# A helical minibinder against Immunity protein 8

The starting design was a 74-residue minibinder that laid two helices against Immunity protein 8 from Pseudomonadota. Every structure and binding outcome described here was computed, and none was measured.

Target sequence: MSIRLEIVDLRSLDVDDPGSWRPAAPEDVYLVFELEIGEADVSGAHVFQLLVATPEGVAAHHRGRALQAYDSMSERRNGLGIDAMLVLDRYRWSSLRDLLSQRVASCERATWAESLDCLRAKFFWEYEGLERR

Starting binder sequence: MNLTSKQQREIWKEMKEVFPEEEASKNFMAVVEIIEAVMESGDKDKVLEEVRENGEISDKLKALIEKLVELILQ

In silico complex, binder last:
């Protein structure tokens, strides 16, 4: 039996109202999104980040950053380091919501802790890298 | 030298044909950068051999990289 995950809030750090926003070039976007994700009917959600971009947006803004983001951890020097990213053919709010909903649902596991492990592999968790010692 | 936006979009289209959206998204920029490294190298076969020997790259992704290098070098 899996818990049910819910996107409580979805917003962009770059655009105030991404649902109504009409980019000048839908095939050329590069945006950071924040998701609040929690267990359905349970209070308390965690914040996650994801880069949403088209191929043109990646070409213009992200080159070298995939390696640099992970190279500071030294284990990823050989070129397959990955930011949490979703690549779209073109910006379309309904398509983005559907894709994000599918990714979150794909992480529903038996417990929150197991679900969180999956979410951390697909998104940038707000507490990533924080130590409790 | 950097690949053009048209070449990058062609890479993206080929990746979507081989991988689910999530896996294509996760690997897209790395594939672009690997192909750029091959294109910039004075010894393309050596760079491709390094790709073949990389245990962190799946066999499916290795095959796609070789296909894409061939397509782009045409």
């Amino acid at each position: 039996m899996s818990i049910r995950l819910e996107i409580v809030d979805l917003r962009s750090l770059d655009v105030d109202d991404p649902g109504s926003w009409r980019p000048a070039a839908p095939e050329d976007v590069y945006l950071v999104f924040e998701l609040e994700i929690g267990e359905a009917d349970v209070s308390g959600a965690h914040v996650f980040q994801l880069l949403v971009a088209t191929p043109e947006g990646v070409a213009a803004h992200h080159r070298g950053r995939a390696l640099q983001a992970y190279d500071s951890m030294s284990e990823r020097r050989n070129g397959l380091g990955i930011d949490a990213m979703l690549v779209l053919d073109r910006y379309r709010w309904s398509s983005l919501r559907d894709l994000l909903s599918q990714r979150v649902a794909s992480c529903e596991r038996a417990t929150w802790a197991e679900s969180l492990d999956c979410l951390r592999a697909k998104f940038f968790w707000e507490y990533e890298g924080l130590e409790r010692r | 030298m950097n690949l053009t936006s048209k070449q990058q979009r062609e890479i993206w289209k080929e990746m979507k044909e081989v991988f689910p959206e999530e896996e294509a998204s996760k690997n897209f920029m790395a594939v672009v950068e690997i192909i750029e490294a091959v294109m910039e190298s004075g010894d393309k076969d050596k760079v491709l051999e390094e790709v073949r020997e990389n245990g962190e790259i799946s066999d499916k992704l290795k095959a796609l990289i070789e296909k894409l290098v061939e397509l782009i070098l045409q």

On the binder's first helix, R9, W12 and K16 converged on target D89, with R9 also reaching target E56. On the second, S25 hydrogen-bonded to a target strand at V87, F28 covered target P55, V58 and V87, and E22 paired with target K122.

Each step made replacements in the template, meaning the best design up to that point. Residues below belong to the binder unless marked as the target's.

## The salt bridges and the hydrophobic patch

In step 1, R9G+E22D, written from here on in the form R9->G + E22->D, the predicted interaction with the target suffered. R9 had rested on target P55, formed salt bridges with target E56 and D89, and hydrogen-bonded to the latter's backbone. Glycine kept none of this. The shorter D22 still paired with target K122 but left target R103, and the binder shifted, with F28 coming off target V87. Losing the arginine looked the greater cost, although neither replacement was tried alone.

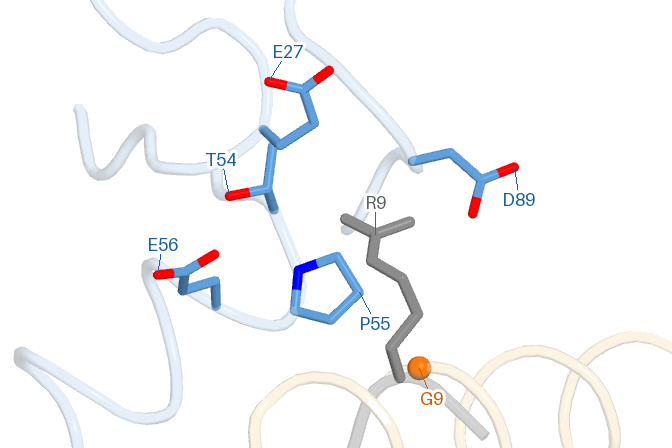
R9->G beside target P55, E56 and D89, with the old side chain in gray, the new in orange and target residues in blue. Here and below, any dashes link polar atoms that lie close in one sampled model; a bond that most other predictions lack is treated as absent in the text.

Step 2, E21->R + F28->L + M29->W, was flagged as probably far looser than the template. E21 had touched target L99, F28 the hydrophobic patch, and M29 target V58 and H62. The variant could not be placed reliably, so no new contacts showed whether the reversed charge, the lost ring or the added bulk mattered most.

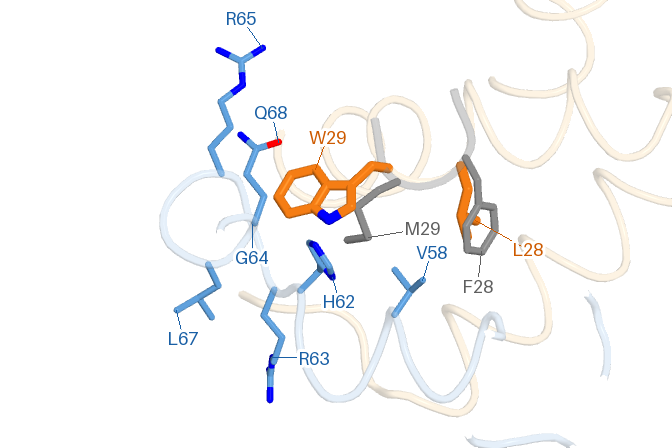
F28->L + M29->W near target V58, H62 and R63.

In step 3, the predicted affinity conferred by E22->Q + F28->W trailed that of the template. Tryptophan covered the same target residues as phenylalanine. Neutral Q22 left target R103 and K122 and hydrogen-bonded to the backbone of target L99 instead. The lost salt bridge was a plausible cause, though the larger ring may also have fitted less well.

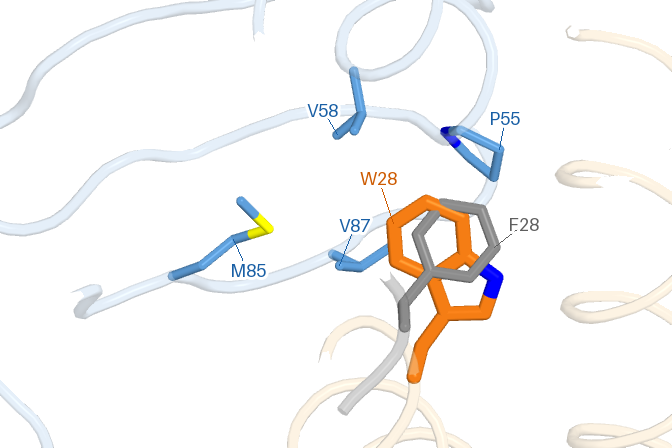
F28->W among target P55, V58, M85 and V87.

## The flanks of the second helix

At step 4, E21->D + N54->G had no expected effect on affinity, and the template stayed. D21 fell short of target L99, and loop position 54 made no lasting contact either way. E22 let go of target R103 and K122, while W12 gained packing against target L88 and D89. Either these changes offset each other or the E22 salt bridge was dispensable here.

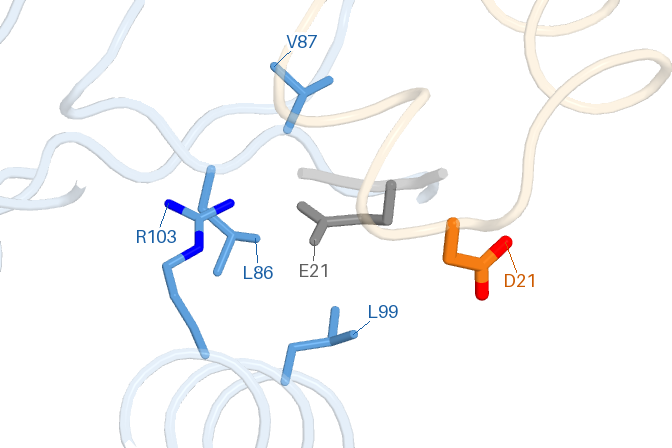
E21->D near target L86, V87, L99 and R103.

With E33->R in place at step 5, the target was predicted to be engaged about as well as by the template, and the replacement was set aside. Glutamate had only grazed target R63, and arginine only grazed target H62, so neither charge seemed to have a real partner.

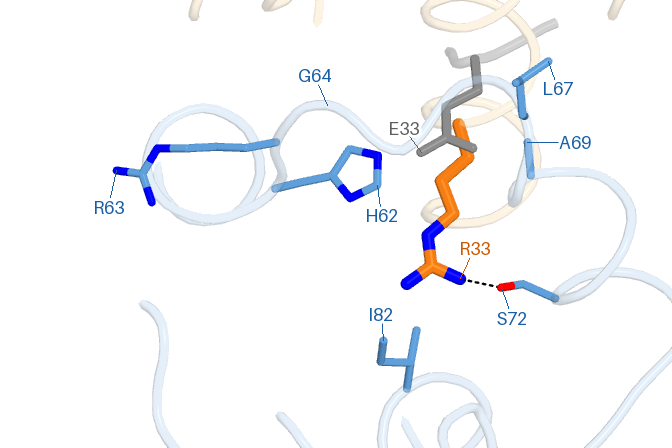
E33->R near target H62 and R63.

## The first helix and the center of the interface

With W12->V, step 6, predicted binding weakened. The indole had done two jobs, lying against target P55 and V87 and donating a hydrogen bond to target D89. Valine kept only the contact with target V87, and R9 lost its salt bridge to target D89, suggesting that the tryptophan also helped position its neighbor.

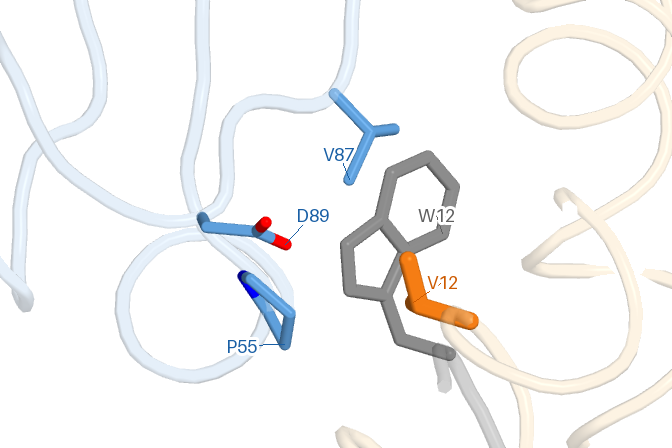
W12->V with target P55, V87 and D89.

In step 7, the modelled interaction between the target and the R9->V + E22->D variant suffered badly, and no dependable arrangement of the complex emerged. This variant differed from that of step 1 only at position 9, so valine was tolerated even less than glycine. Neither can supply arginine's salt bridges, and a branched, nonpolar side chain may also have been awkward beside target E56 and D89.

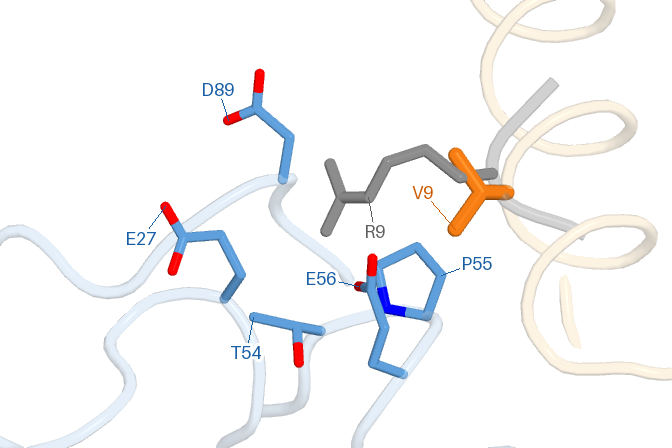
R9->V near target P55, E56 and D89.

Step 8, S5->L + V32->E, came out as probably looser than the template. Serine had brushed target E56 and A59, whereas leucine pressed against the glutamate. V32 had made no consistent contact, and E32 just reached target V58. A greasy group beside an acid and an acid beside a greasy group were both plausible mismatches.

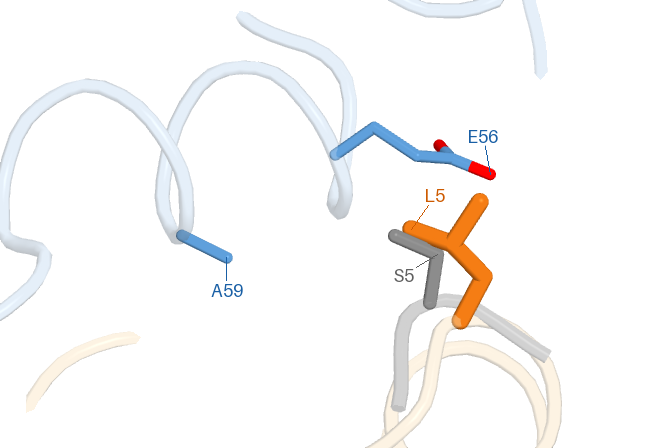
S5->L beside target E56 and A59.

At step 9, the computed affinity of K16->Y + F28->M fell below the template's. Tyrosine gave up the salt bridge to target D89, while methionine kept the ring's packing partners. The binder moved, W12 traded its hydrogen bond to target D89 for simple packing, and E21 and E22 slipped off target L99 and R103, respectively. The missing charge or the more flexible side chain at 28 could have unsettled it.

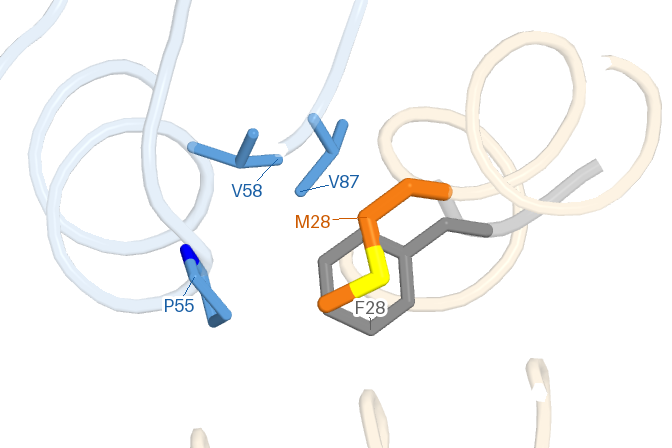
F28->M against target P55, V58 and V87.

In step 10, the expected effect of S25->W + N54->T on affinity was strongly detrimental, and the starting design remained the template. S25 had sat close against target L86 and V87, bonding to the strand's backbone, whereas N54 had no regular partner. An indole probably could not fit in the serine's space, but the variant's placement was too uncertain to confirm that.

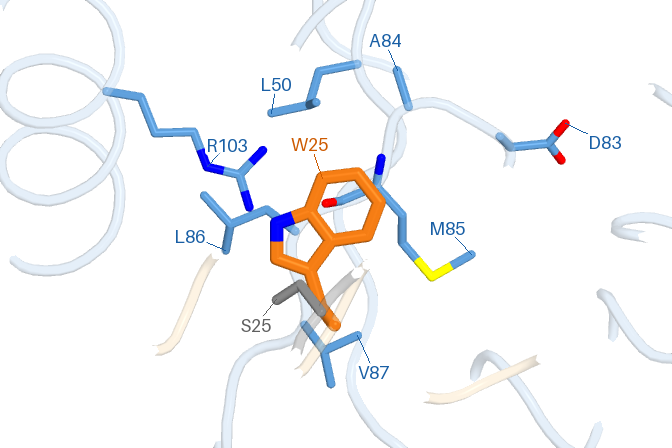
S25->W laid onto the earlier design's pose, near target M85, L86 and V87.

## Around target E56

With S5->G in place at step 11, the target was predicted to be engaged far better, and this variant became the template. Glycine skimmed target E56 and A59 just as serine had, and the only new contact was R9 packing against target E56. Removing the side chain may have let the helix settle closer, but the contacts hardly explained so large a gain.

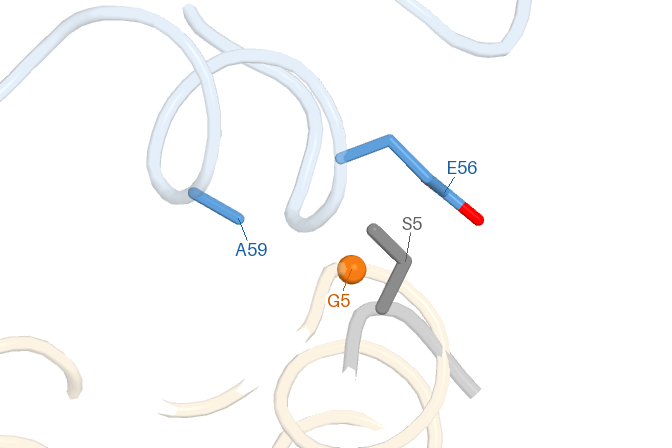
S5->G beside target E56 and A59.

With R9->K + W12->L + E22->W, step 12, modelled binding weakened sharply against the new template. Lysine kept the salt bridge to target E56 but lost target D89, to which leucine could offer packing but no hydrogen bond. W22 spread over target L86, L99, R103, K122 and F123 at the price of a salt bridge. The binder shifted, and Q8, E21 and F28 each lost a contact. Broader packing apparently did not make up for the specific polar interactions.

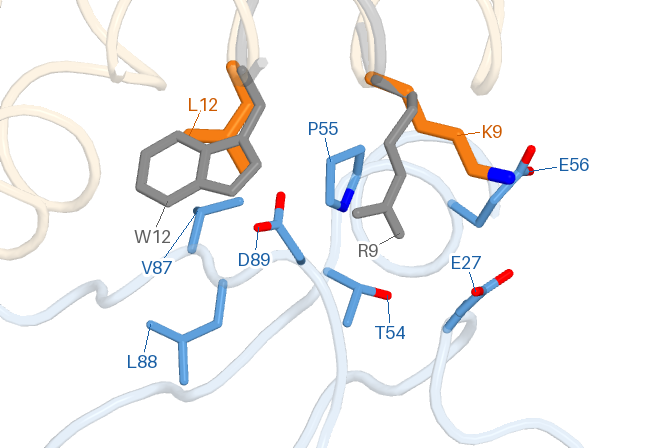
R9->K + W12->L near target P55, E56, V87 and D89.

## The target's H62 loop and the D83 to V87 strand

At step 13, E36->D left the predicted interaction essentially unaffected and was not kept. Neither acid held a stable contact with the target, so shortening the side chain presumably had little to disturb.

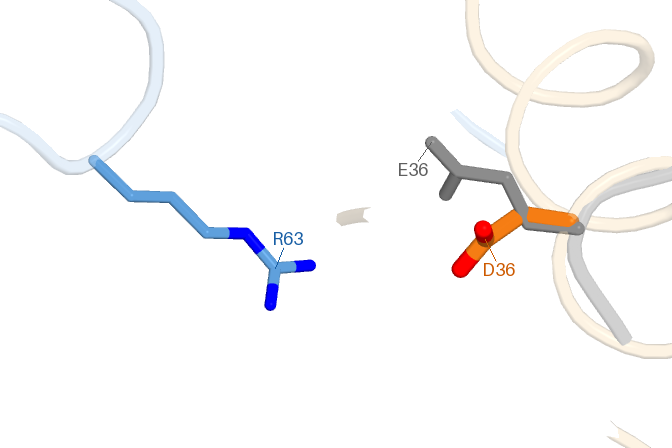
E36->D near target R63.

Step 14, K26->L + M29->L, was flagged as probably tighter than the template, and both replacements were carried forward. K26 had scarcely reached target I82 and D83. L26 nestled against target I82, R103 and K122, and its backbone hydrogen-bonded to that of target D83. L29 stayed on target H62 but moved from target V58 and M85 toward D83. Removing a positive charge near two basic target residues while adding nonpolar surface may have helped, though the leucines were not tested separately.

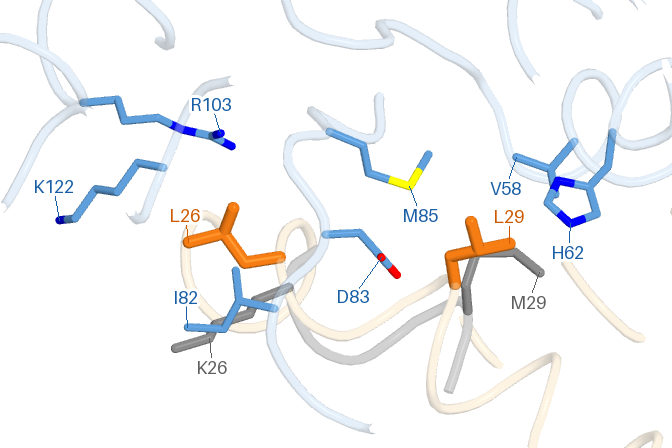
K26->L + M29->L among target H62, I82, D83, R103 and K122.

In step 15, the predicted affinity conferred by N2->H + Q8->A + E33->R exceeded the template's, and all three were adopted. H2 lay against target R63 as asparagine had. Q8 had by then been touching target P55, V58 and A59, and alanine kept only the proline. R33 formed a salt bridge with target D83. Elsewhere, V32 met target V58 and E36 hydrogen-bonded to target H62, while L26 left target R103. Since the same arginine had made no difference in step 5, its pairing seemed to depend on the surrounding replacements, and its share of the gain was unknown.

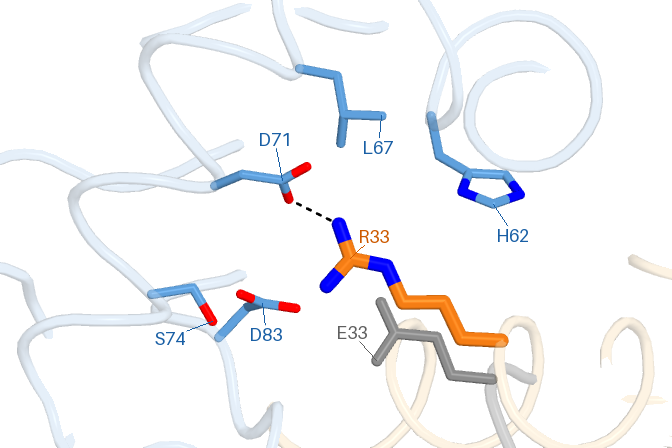
E33->R near target H62, D71 and D83.

At step 16, E10->L + E21->Q + A30->L had no expected effect on affinity, so the template stood. Positions 10 and 30 had no persistent target contact before or after. Q21 stayed on target L99 and added a hydrogen bond to the backbone of target V87, perhaps offset by the loss of the contacts that V32 and E36 had just gained.

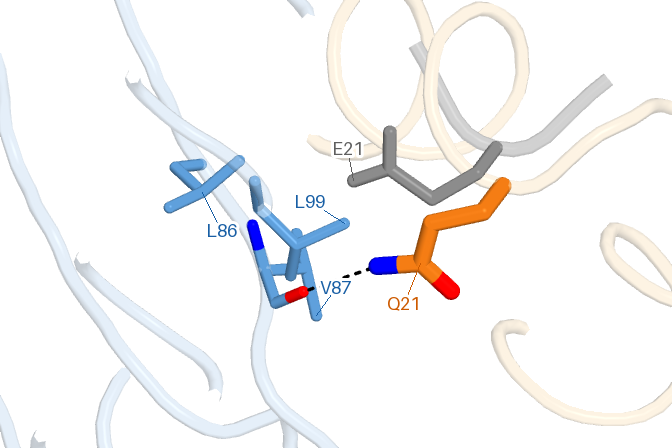
E21->Q near target L86, V87 and L99.

## The interface as a whole

The best design was that of step 15, carrying N2->H + S5->G + Q8->A + K26->L + M29->L + E33->R. It was predicted to bind far better than the start, with a confidently modelled interface.

Final binder sequence: MHLTGKQAREIWKEMKEVFPEEEASLNFLAVVRIIEAVMESGDKDKVLEEVRENGEISDKLKALIEKLVELILQ

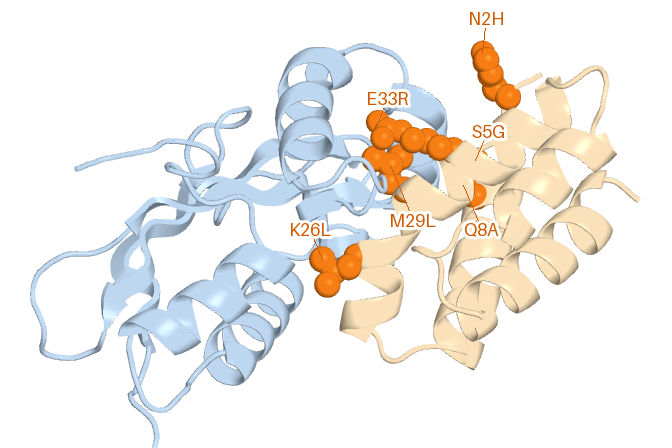
The whole final complex, with the target in pale blue, the binder in pale orange and side chains that differ from the start as orange spheres.

The predictions favored a binder that met target E56 and D89 with arginine at 9, supported by tryptophan at 12 and lysine at 16. They favored phenylalanine at 28 over target P55, V58 and V87, a small hydrogen-bonding serine at 25 against the strand, and glycine at 5, the only gain traced to a single replacement. Around that core, the preferred design had leucines at 26 and 29, arginine at 33 facing target D83, and glutamate at 22 facing target K122.

The changes to avoid, on the same predictions, were giving up the arginine at 9 or the indole at 12 and, less certainly because they came in combinations, adding bulk at 5 or 25, placing an acid at 32, or exchanging F28. Conservative changes at 21 and 36, and leucines at 10 and 30, brought no predicted benefit.